User: The target is stage V sporulation protein S from Chloroflexota, or possibly one domain of it, and the binder is a nanobody.

Target sequence: MDVIRVASQSDAHALAGAIAAAIRAHLQAEVQAVGPMAVNQASKAIIIAQDCLARDNLRIYCIPRFQQIEIDKEARTAIGFEVAFVEISDENRPNPNGSTP

Starting nanobody: QVQLQESGGGLVQAGGSLRLSCAASGNIDNYLLRGWYRQAPGKEREFVAGILRGGTTFYADSVKGRFTISRDNAKNTVYLQMNSLKPEDTAVYYCAVLRNSLRSFNEFDAYWGQGTQVTVSS

Here is the predicted structure of the unmutated complex.
Amino acid sequence: MDVIRVASQSDAHALAGAIAAAIRAHLQAEVQAVGPMAVNQASKAIIIAQDCLARDNLRIYCIPRFQQIEIDKEARTAIGFEVAFVEISDENRPNPNGSTP
Amino acid sequence: QVQLQESGGGLVQAGGSLRLSCAASGNIDNYLLRGWYRQAPGKEREFVAGILRGGTTFYADSVKGRFTISRDNAKNTVYLQMNSLKPEDTAVYYCAVLRNSLRSFNEFDAYWGQGTQVTVSS
């Protein structure tokens, strides 16, 4: 499973598509961002991916963590997002018939 | 307590088909996903196909269009129809019932079968 690496100029809509595809193929996505602008784009991408996946009755969530990585032989701190989902419960869904017992 | 029993594995020539079954004992209603993983020698276990409690299906890219997951709720059984098999599909196939889509959480709250060998010869 490949890590989705985010740059400060990354397109949030394209990233969201990659996140949704990873969830559909691997049940989760790993998103990695270095620096505040990349973190902003990663966050936007996760929000947009939620809109896409809600149509499939999925609610995504993420668990952020610090990650140490090496860029140009220097240690850098990235923020990694583990993106996962739960199924929207039938108990929380409006009744499609509108009837009650 | 959930127990899972796989069946239907075996040896098949490339291009052939197999149908795997996974019968669950016990209550799995509170689990997110019923599905199949596989592990080839020297490789990490990988997701193959899954079906959510609500019926949504998921497939790894490598099997999409060739494999079909289904279930029979009355028999508490999940099936994997494997068509157009390739030597690359050779692996031990594990049935799984997973609480969560995150691999790290499933280490503590998932049930796994013992596995069934699928071997695809050229």

Where is the site?

Reply: It spans target strands bearing Tyr61, Ile63 and Glu82 through Glu87, a helix bearing Arg24, and loops including Leu27, Gln28 and Asn57. Numbering runs sequentially along each chain, not by an antibody scheme. All structures and binding effects here come from computation, and none is an experimental result.

User: What does Gly55Val do in the binder's CDR2?

Reply: Predicted binding is greatly reduced. Gly55 only grazes the target's Glu87, yet with valine the nanobody has no reliable placement. The loop may need a backbone shape that glycine adopts most easily.

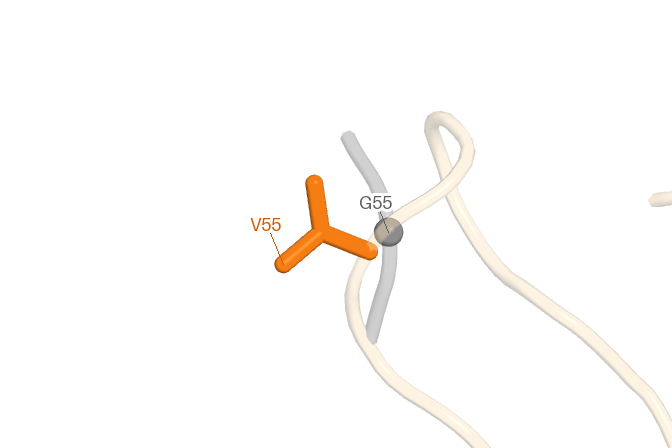
Gly55Val on the earlier pose, with old side chains gray, new ones orange and target residues blue, though none is near enough to appear here. In every panel, a dashed line is a polar contact in that particular model; some don't hold up in repeat predictions, and the text doesn't count them.

User: And Phe105Leu, in CDR3?

Reply: Predicted binding is essentially unchanged, so the start remains the incumbent. Phenylalanine rests against the target's Ile63, while the smaller leucine just brushes Ile63 and Tyr61. The binder's Asn100 also loses its hydrogen bond to Tyr61, at no evident cost.

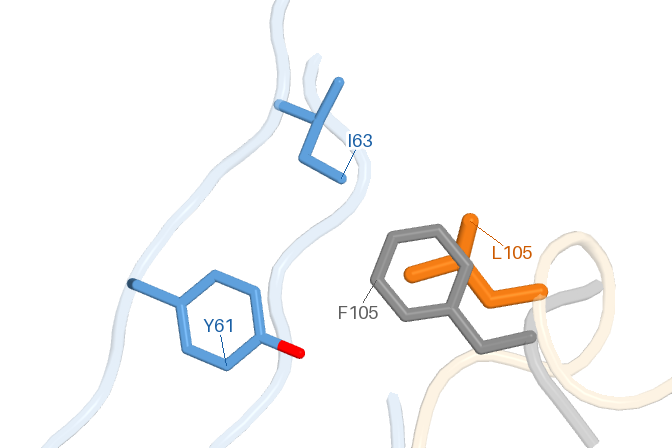
Phe105Leu beside target Tyr61 and Ile63.

User: What about Leu52Tyr + Gly55Met + Tyr59Ser + Ser101Gly?

Reply: The calculation strongly disfavors them and finds no dependable pose. In the incumbent, Leu52 lies against target Phe85 and Glu87, and Ser101 hydrogen-bonds to the backbone of target Leu27 and Phe85. Gly55 and Tyr59 make only glancing contact. Any of the four could be responsible.

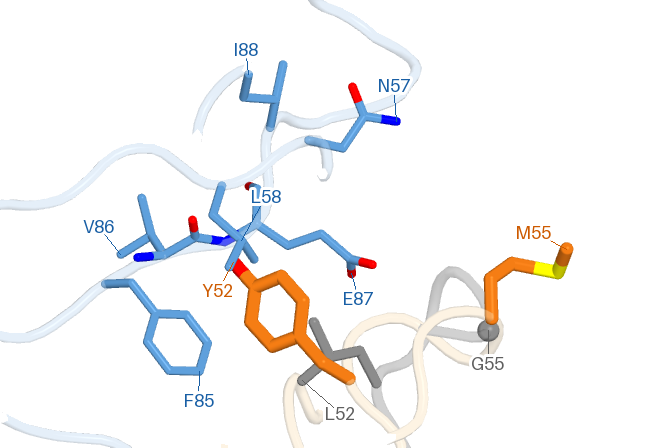
Leu52Tyr and Gly55Met from this step, on the earlier pose near target Asn57, Leu58, Phe85 and Glu87.

User: How does Leu52Trp + Arg53Lys + Asn100Leu + Leu102Asn fare?

Reply: It is a far poorer predicted binder, with an uncertain position. Leucine cannot keep Asn100's side-chain hydrogen bonding with target Tyr61, and polar asparagine replaces Leu102, which lay against target Gln28, Glu82 and Ala84. Tryptophan adds bulk beside target Phe85, while lysine keeps Arg53's charge. Their effects cannot be separated.

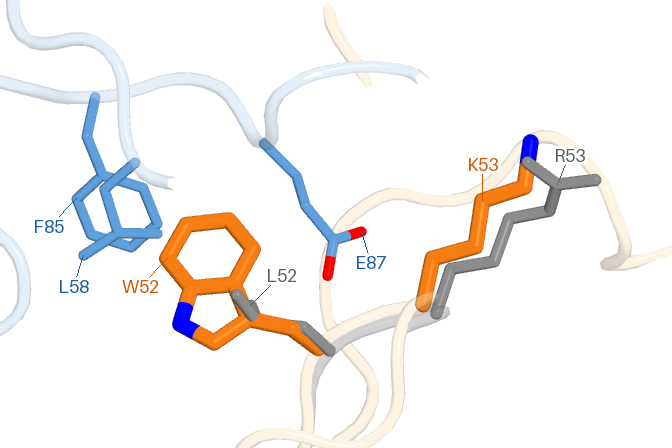
Leu52Trp and Arg53Lys from this step, on the earlier pose near target Leu58, Phe85 and Glu87.

User: Next is Leu52Asn + Gly55Gln + Thr56Ile + Tyr59Asn.

Reply: The modelled interaction gets much weaker, and no convincing arrangement emerges. Leu52's hydrophobic contact with target Phe85 passes to a polar residue, and Thr56, which skims target Asp56, loses its hydroxyl. Gly55 is replaced again too, which might suffice.

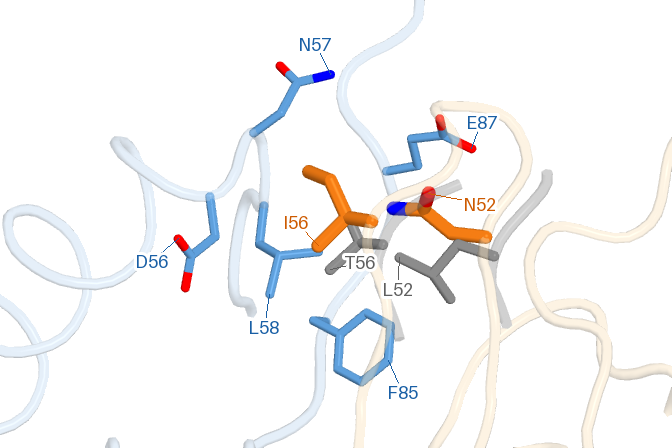
Leu52Asn and Thr56Ile from this step, with target Asp56, Asn57, Leu58, Phe85 and Glu87.

User: What happens with Tyr59Trp alone?

Reply: Predicted affinity decreases sharply, leaving no trustworthy pose. Tyr59 hardly reaches the target's Arg24 and Ala25, so its contacts do not explain the drop.

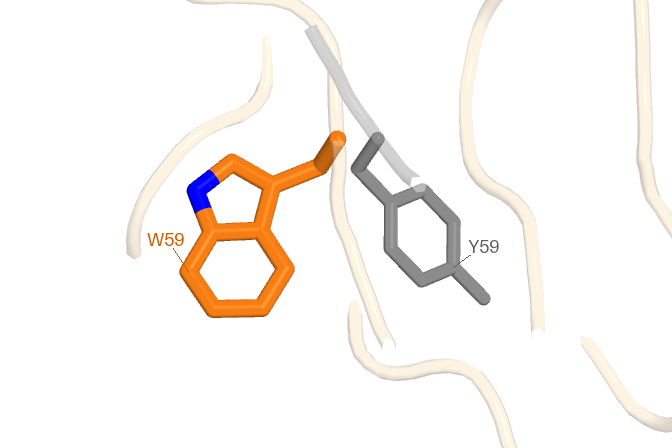
Tyr59Trp, with no target residue near enough to draw.

User: And Ser101Ala?

Reply: This is heavily disfavored by the calculation, which cannot settle on a complex. Serine sits against target Leu27 and Phe85 and hydrogen-bonds to their backbone. Alanine lacks only the hydroxyl, suggesting that those bonds anchor CDR3 in the starting pose.

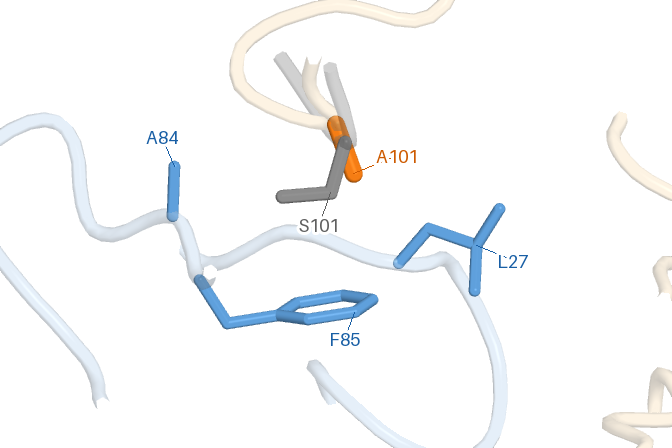
Ser101Ala beside target Leu27, Ala84 and Phe85.

User: What does Arg103Asn do?

Reply: Predicted binding falls a long way, and the pose becomes doubtful. Arg103 bonds to target Gln28 through its backbone, which asparagine could also offer. The cause may instead be loop shape or the lost charge.

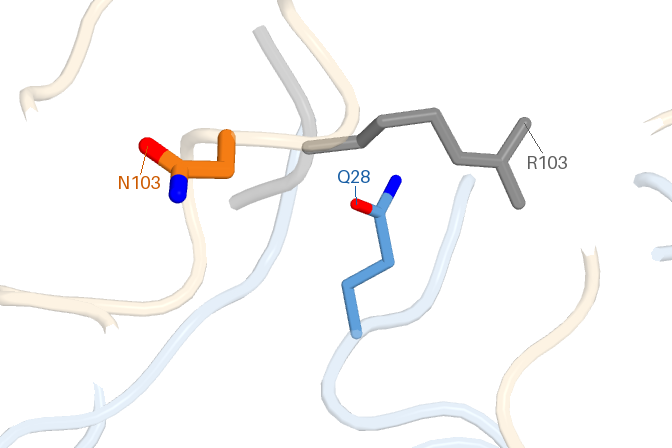
Arg103Asn on the earlier pose, near target Gln28.

User: Now Leu32Ile + Leu33His + Leu52Lys + Gly54His?

Reply: The result is a much poorer predicted binder that docks nowhere consistently. In CDR1, Leu32 meets target Phe85 and Leu33 meets target Leu27. In CDR2, Leu52 also meets Phe85, and Gly54's backbone bonds to target Glu87. Polar residues at 33 and 52 plausibly suit this hydrophobic patch badly, but no mutation is isolated.

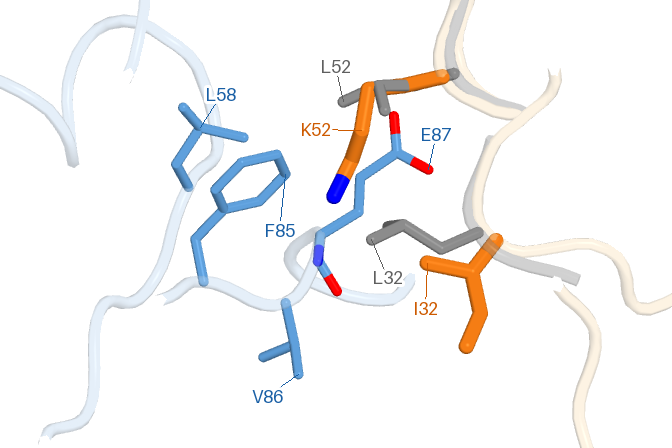
Leu52Lys and Leu32Ile from this step, on the earlier pose near target Leu58, Phe85 and Glu87.

User: What about Leu102Pro?

Reply: The modelled interaction weakens greatly, with no credible placement. Proline shortens the side chain that reached target Gln28, Glu82 and Ala84. It also restricts the backbone between the binder's hydrogen-bonding Ser101 and Arg103, and either effect could matter.

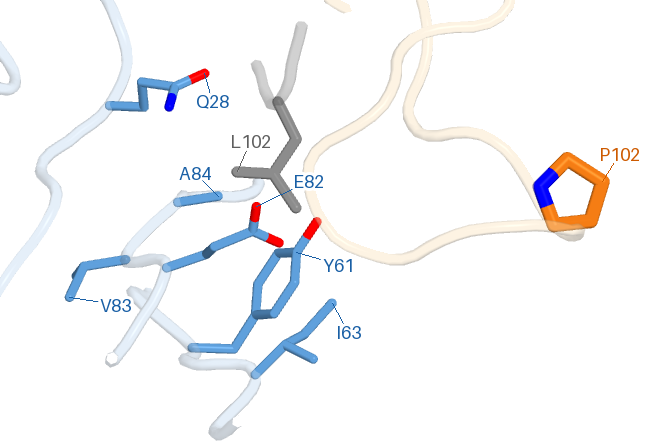
Leu102Pro on the earlier pose, near target Gln28, Tyr61, Ile63, Glu82 and Ala84.

User: And Tyr59Ala?

Reply: Predicted affinity decreases steeply, and the pose is again unreliable. Since both larger and smaller replacements fare badly despite tyrosine's faint contact with target Arg24 and Ala25, it may be supporting the nanobody's own structure.

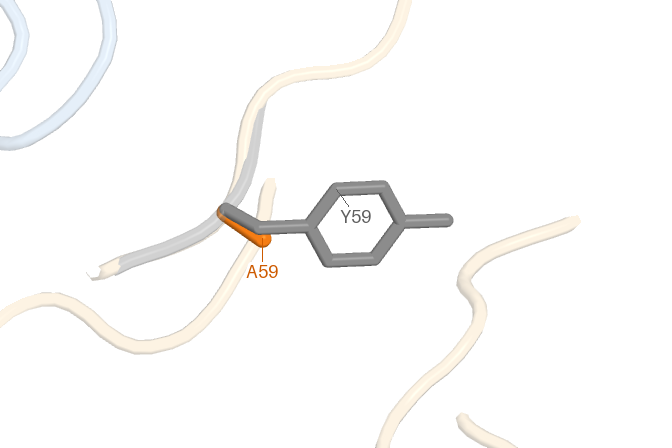
Tyr59Ala on the earlier pose, with no target residue close enough to show.

User: How does Phe58Met fare, in CDR2?

Reply: Predicted binding is improved, and this becomes the incumbent. Phenylalanine contacts the target's Arg24, Leu27, Leu58 and Phe85, and methionine keeps Leu27 and Phe85. The binder's Gly55 and Thr56 gain backbone hydrogen bonds to target Glu87, and Thr56 also bonds to target Asn57. In CDR3, Asn100 loses its bond to target Tyr61 and Leu102 leaves target Gln28. The flexible methionine may let CDR2 settle closer.

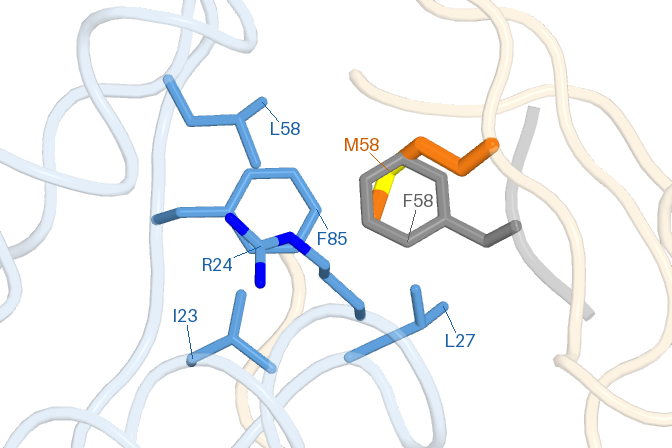
Phe58Met among target Ile23, Arg24, Leu27, Leu58 and Phe85.

User: With that in place, what does Phe105Ile do?

Reply: It is favored by the calculation and joins Met58 in the incumbent. Phenylalanine by now only brushes target Ile63, isoleucine makes no lasting target contact, and the binder's Ser104 loses a hydrogen bond to target Glu82. The contacts do not account for the gain.

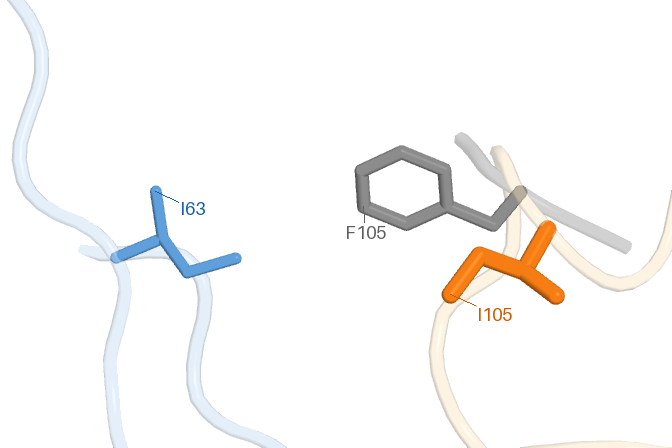
Phe105Ile near target Ile63.

User: And Arg53His?

Reply: Predicted binding is drastically reduced, and no firm pose remains. Arg53 only grazes target Glu87, but histidine is shorter and mostly uncharged, so a longer-range attraction to that glutamate may be lost.

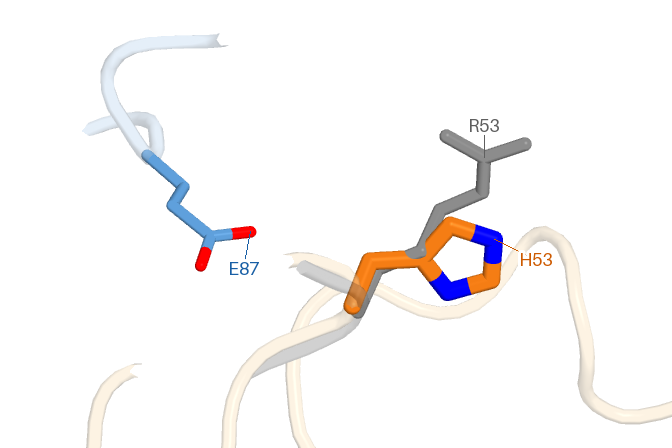
Arg53His on the earlier pose, near target Glu87.

User: What about Leu32Phe + Gly54Arg + Asn100Lys + Asn106Leu?

Reply: The modelled interaction gets stronger, and all four enter the incumbent. Phe32 keeps the contact with target Phe85. Arg54 retains the backbone bond to target Glu87 and lays its side chain against Glu87 and Ser89. Lys100 hydrogen-bonds to target Tyr61 and the backbone of Phe85, where asparagine only skimmed Tyr61. Leu106 reaches target Gln28 and Glu82 from a position that had no stable contact.

The pose also shifts. The binder's Ile105 now lies against target Tyr61 and Ile63, while Leu52 leaves Phe85 and Ser101 loses its bond and packing with Leu27. This step alone cannot divide the credit.

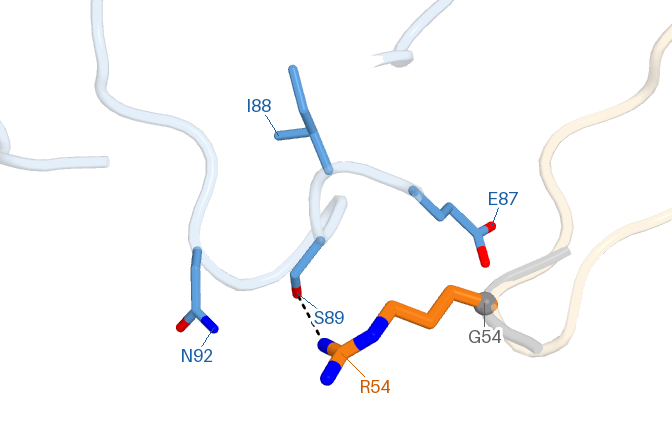
Gly54Arg from this step, beside target Glu87, Ile88, Ser89 and Asn92.

User: What follows from Arg54Tyr?

Reply: Predicted affinity decreases, so arginine stays. Tyrosine keeps the same backbone bond to target Glu87 and the same packing with Glu87 and Ser89. That points to arginine's positive charge, near the acidic glutamate, as the likely difference.

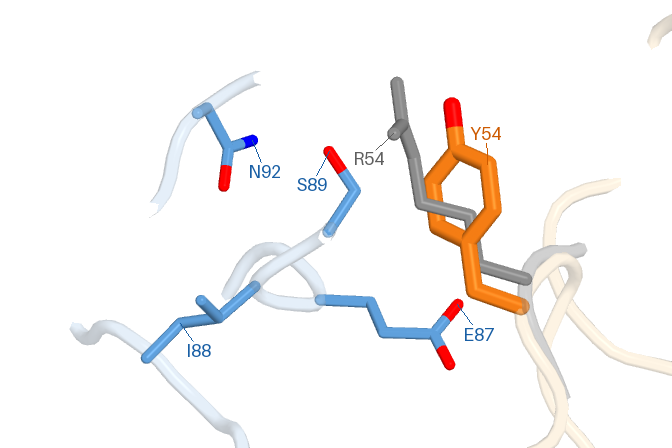
Arg54Tyr beside target Glu87, Ile88, Ser89 and Asn92.

User: And reverting it, with Arg54Gly?

Reply: That is a poorer predicted binder than the incumbent. Glycine keeps the backbone bond but loses the packing with target Glu87 and Ser89. The binder's Arg53 also loses a backbone bond to Glu87, though Leu52 regains target Phe85. This reversion shows that Arg54 itself contributes in the prediction.

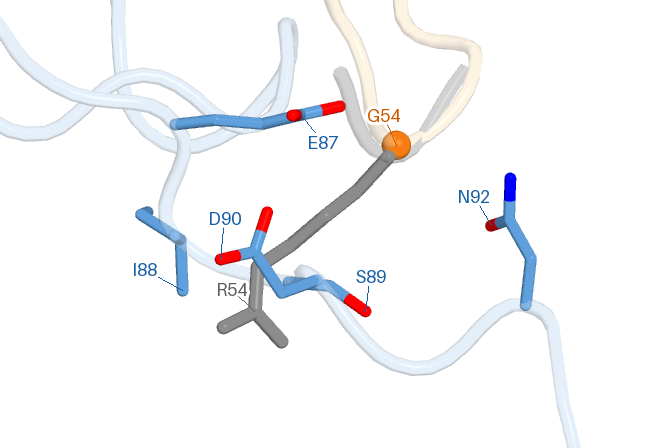
Arg54Gly beside target Glu87, Ile88, Ser89, Asp90 and Asn92.

User: How about Arg54Glu + Gly55Ser + Met58Asn + Ile105Asp?

Reply: The calculation disfavors this by a wide margin, with no secure pose. Glu54 brings a like charge toward target Glu87, and serine replaces Gly55, whose backbone bonds to that residue. Polar side chains replace Met58, which lay against target Leu27, Leu58 and Phe85, and Ile105, which met target Tyr61, Ile63, Glu82 and Ala84. Each is a plausible liability.

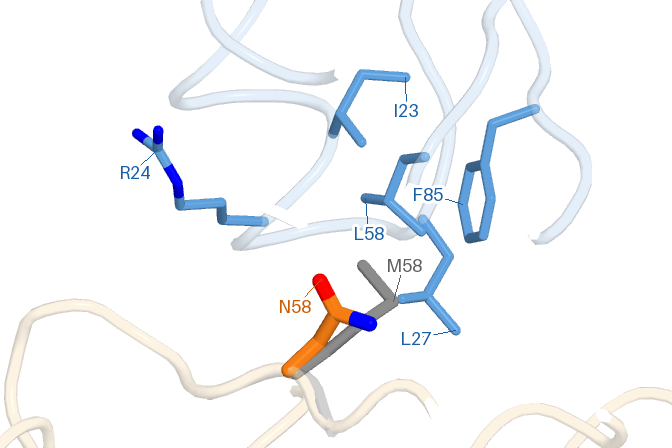
Met58Asn from this step, on the earlier pose among target Ile23, Arg24, Leu27, Leu58 and Phe85.

User: Which design is best overall?

Reply: The incumbent carrying Leu32Phe + Gly54Arg + Phe58Met + Asn100Lys + Phe105Ile + Asn106Leu. It is a far better predicted binder than the start, with a confidently modelled interface.

Final nanobody: QVQLQESGGGLVQAGGSLRLSCAASGNIDNYFLRGWYRQAPGKEREFVAGILRRGTTMYADSVKGRFTISRDNAKNTVYLQMNSLKPEDTAVYYCAVLRKSLRSILEFDAYWGQGTQVTVSS

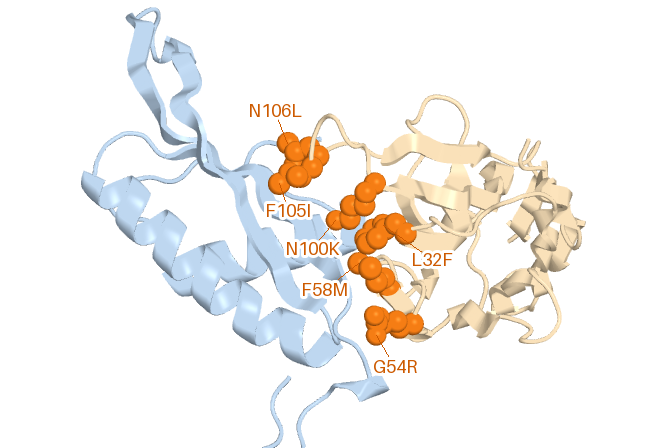
The final complex, with the target pale blue, the binder pale orange and side chains that differ from the start as orange spheres.

User: So what does this target want from a binder?

Reply: The predictions favor hydrophobic cover for the target's Leu27 and Phe85, supplied by the binder's Phe32, Leu33, Phe47, Met58 and Phe108, with methionine preferred to phenylalanine at 58. They favor a CDR2 whose backbone, from Arg53 to Thr56, hydrogen-bonds to target Glu87, with arginine at 53 and 54, glycine at 55, and Thr56 also bonding to target Asn57.

In CDR3, the favored design has a long donor, Lys100, reaching target Tyr61 and the backbone of Phe85. Aliphatic Ile105 and Leu106 cover target Tyr61, Ile63, Ala84, Glu82 and Gln28. Lys100 and Leu106, like Phe32, are supported only as part of a group.

The predictions argue against replacing the binder's Gly55 or Tyr59, or giving up the charge at 53 or 54. In the starting pose they also disfavor removing Ser101's hydroxyl, proline at 102 and asparagine at 103. Replacing Leu52, or putting polar residues at 33, 58 or 105, looks unfavorable too, though that evidence comes only from combined mutations.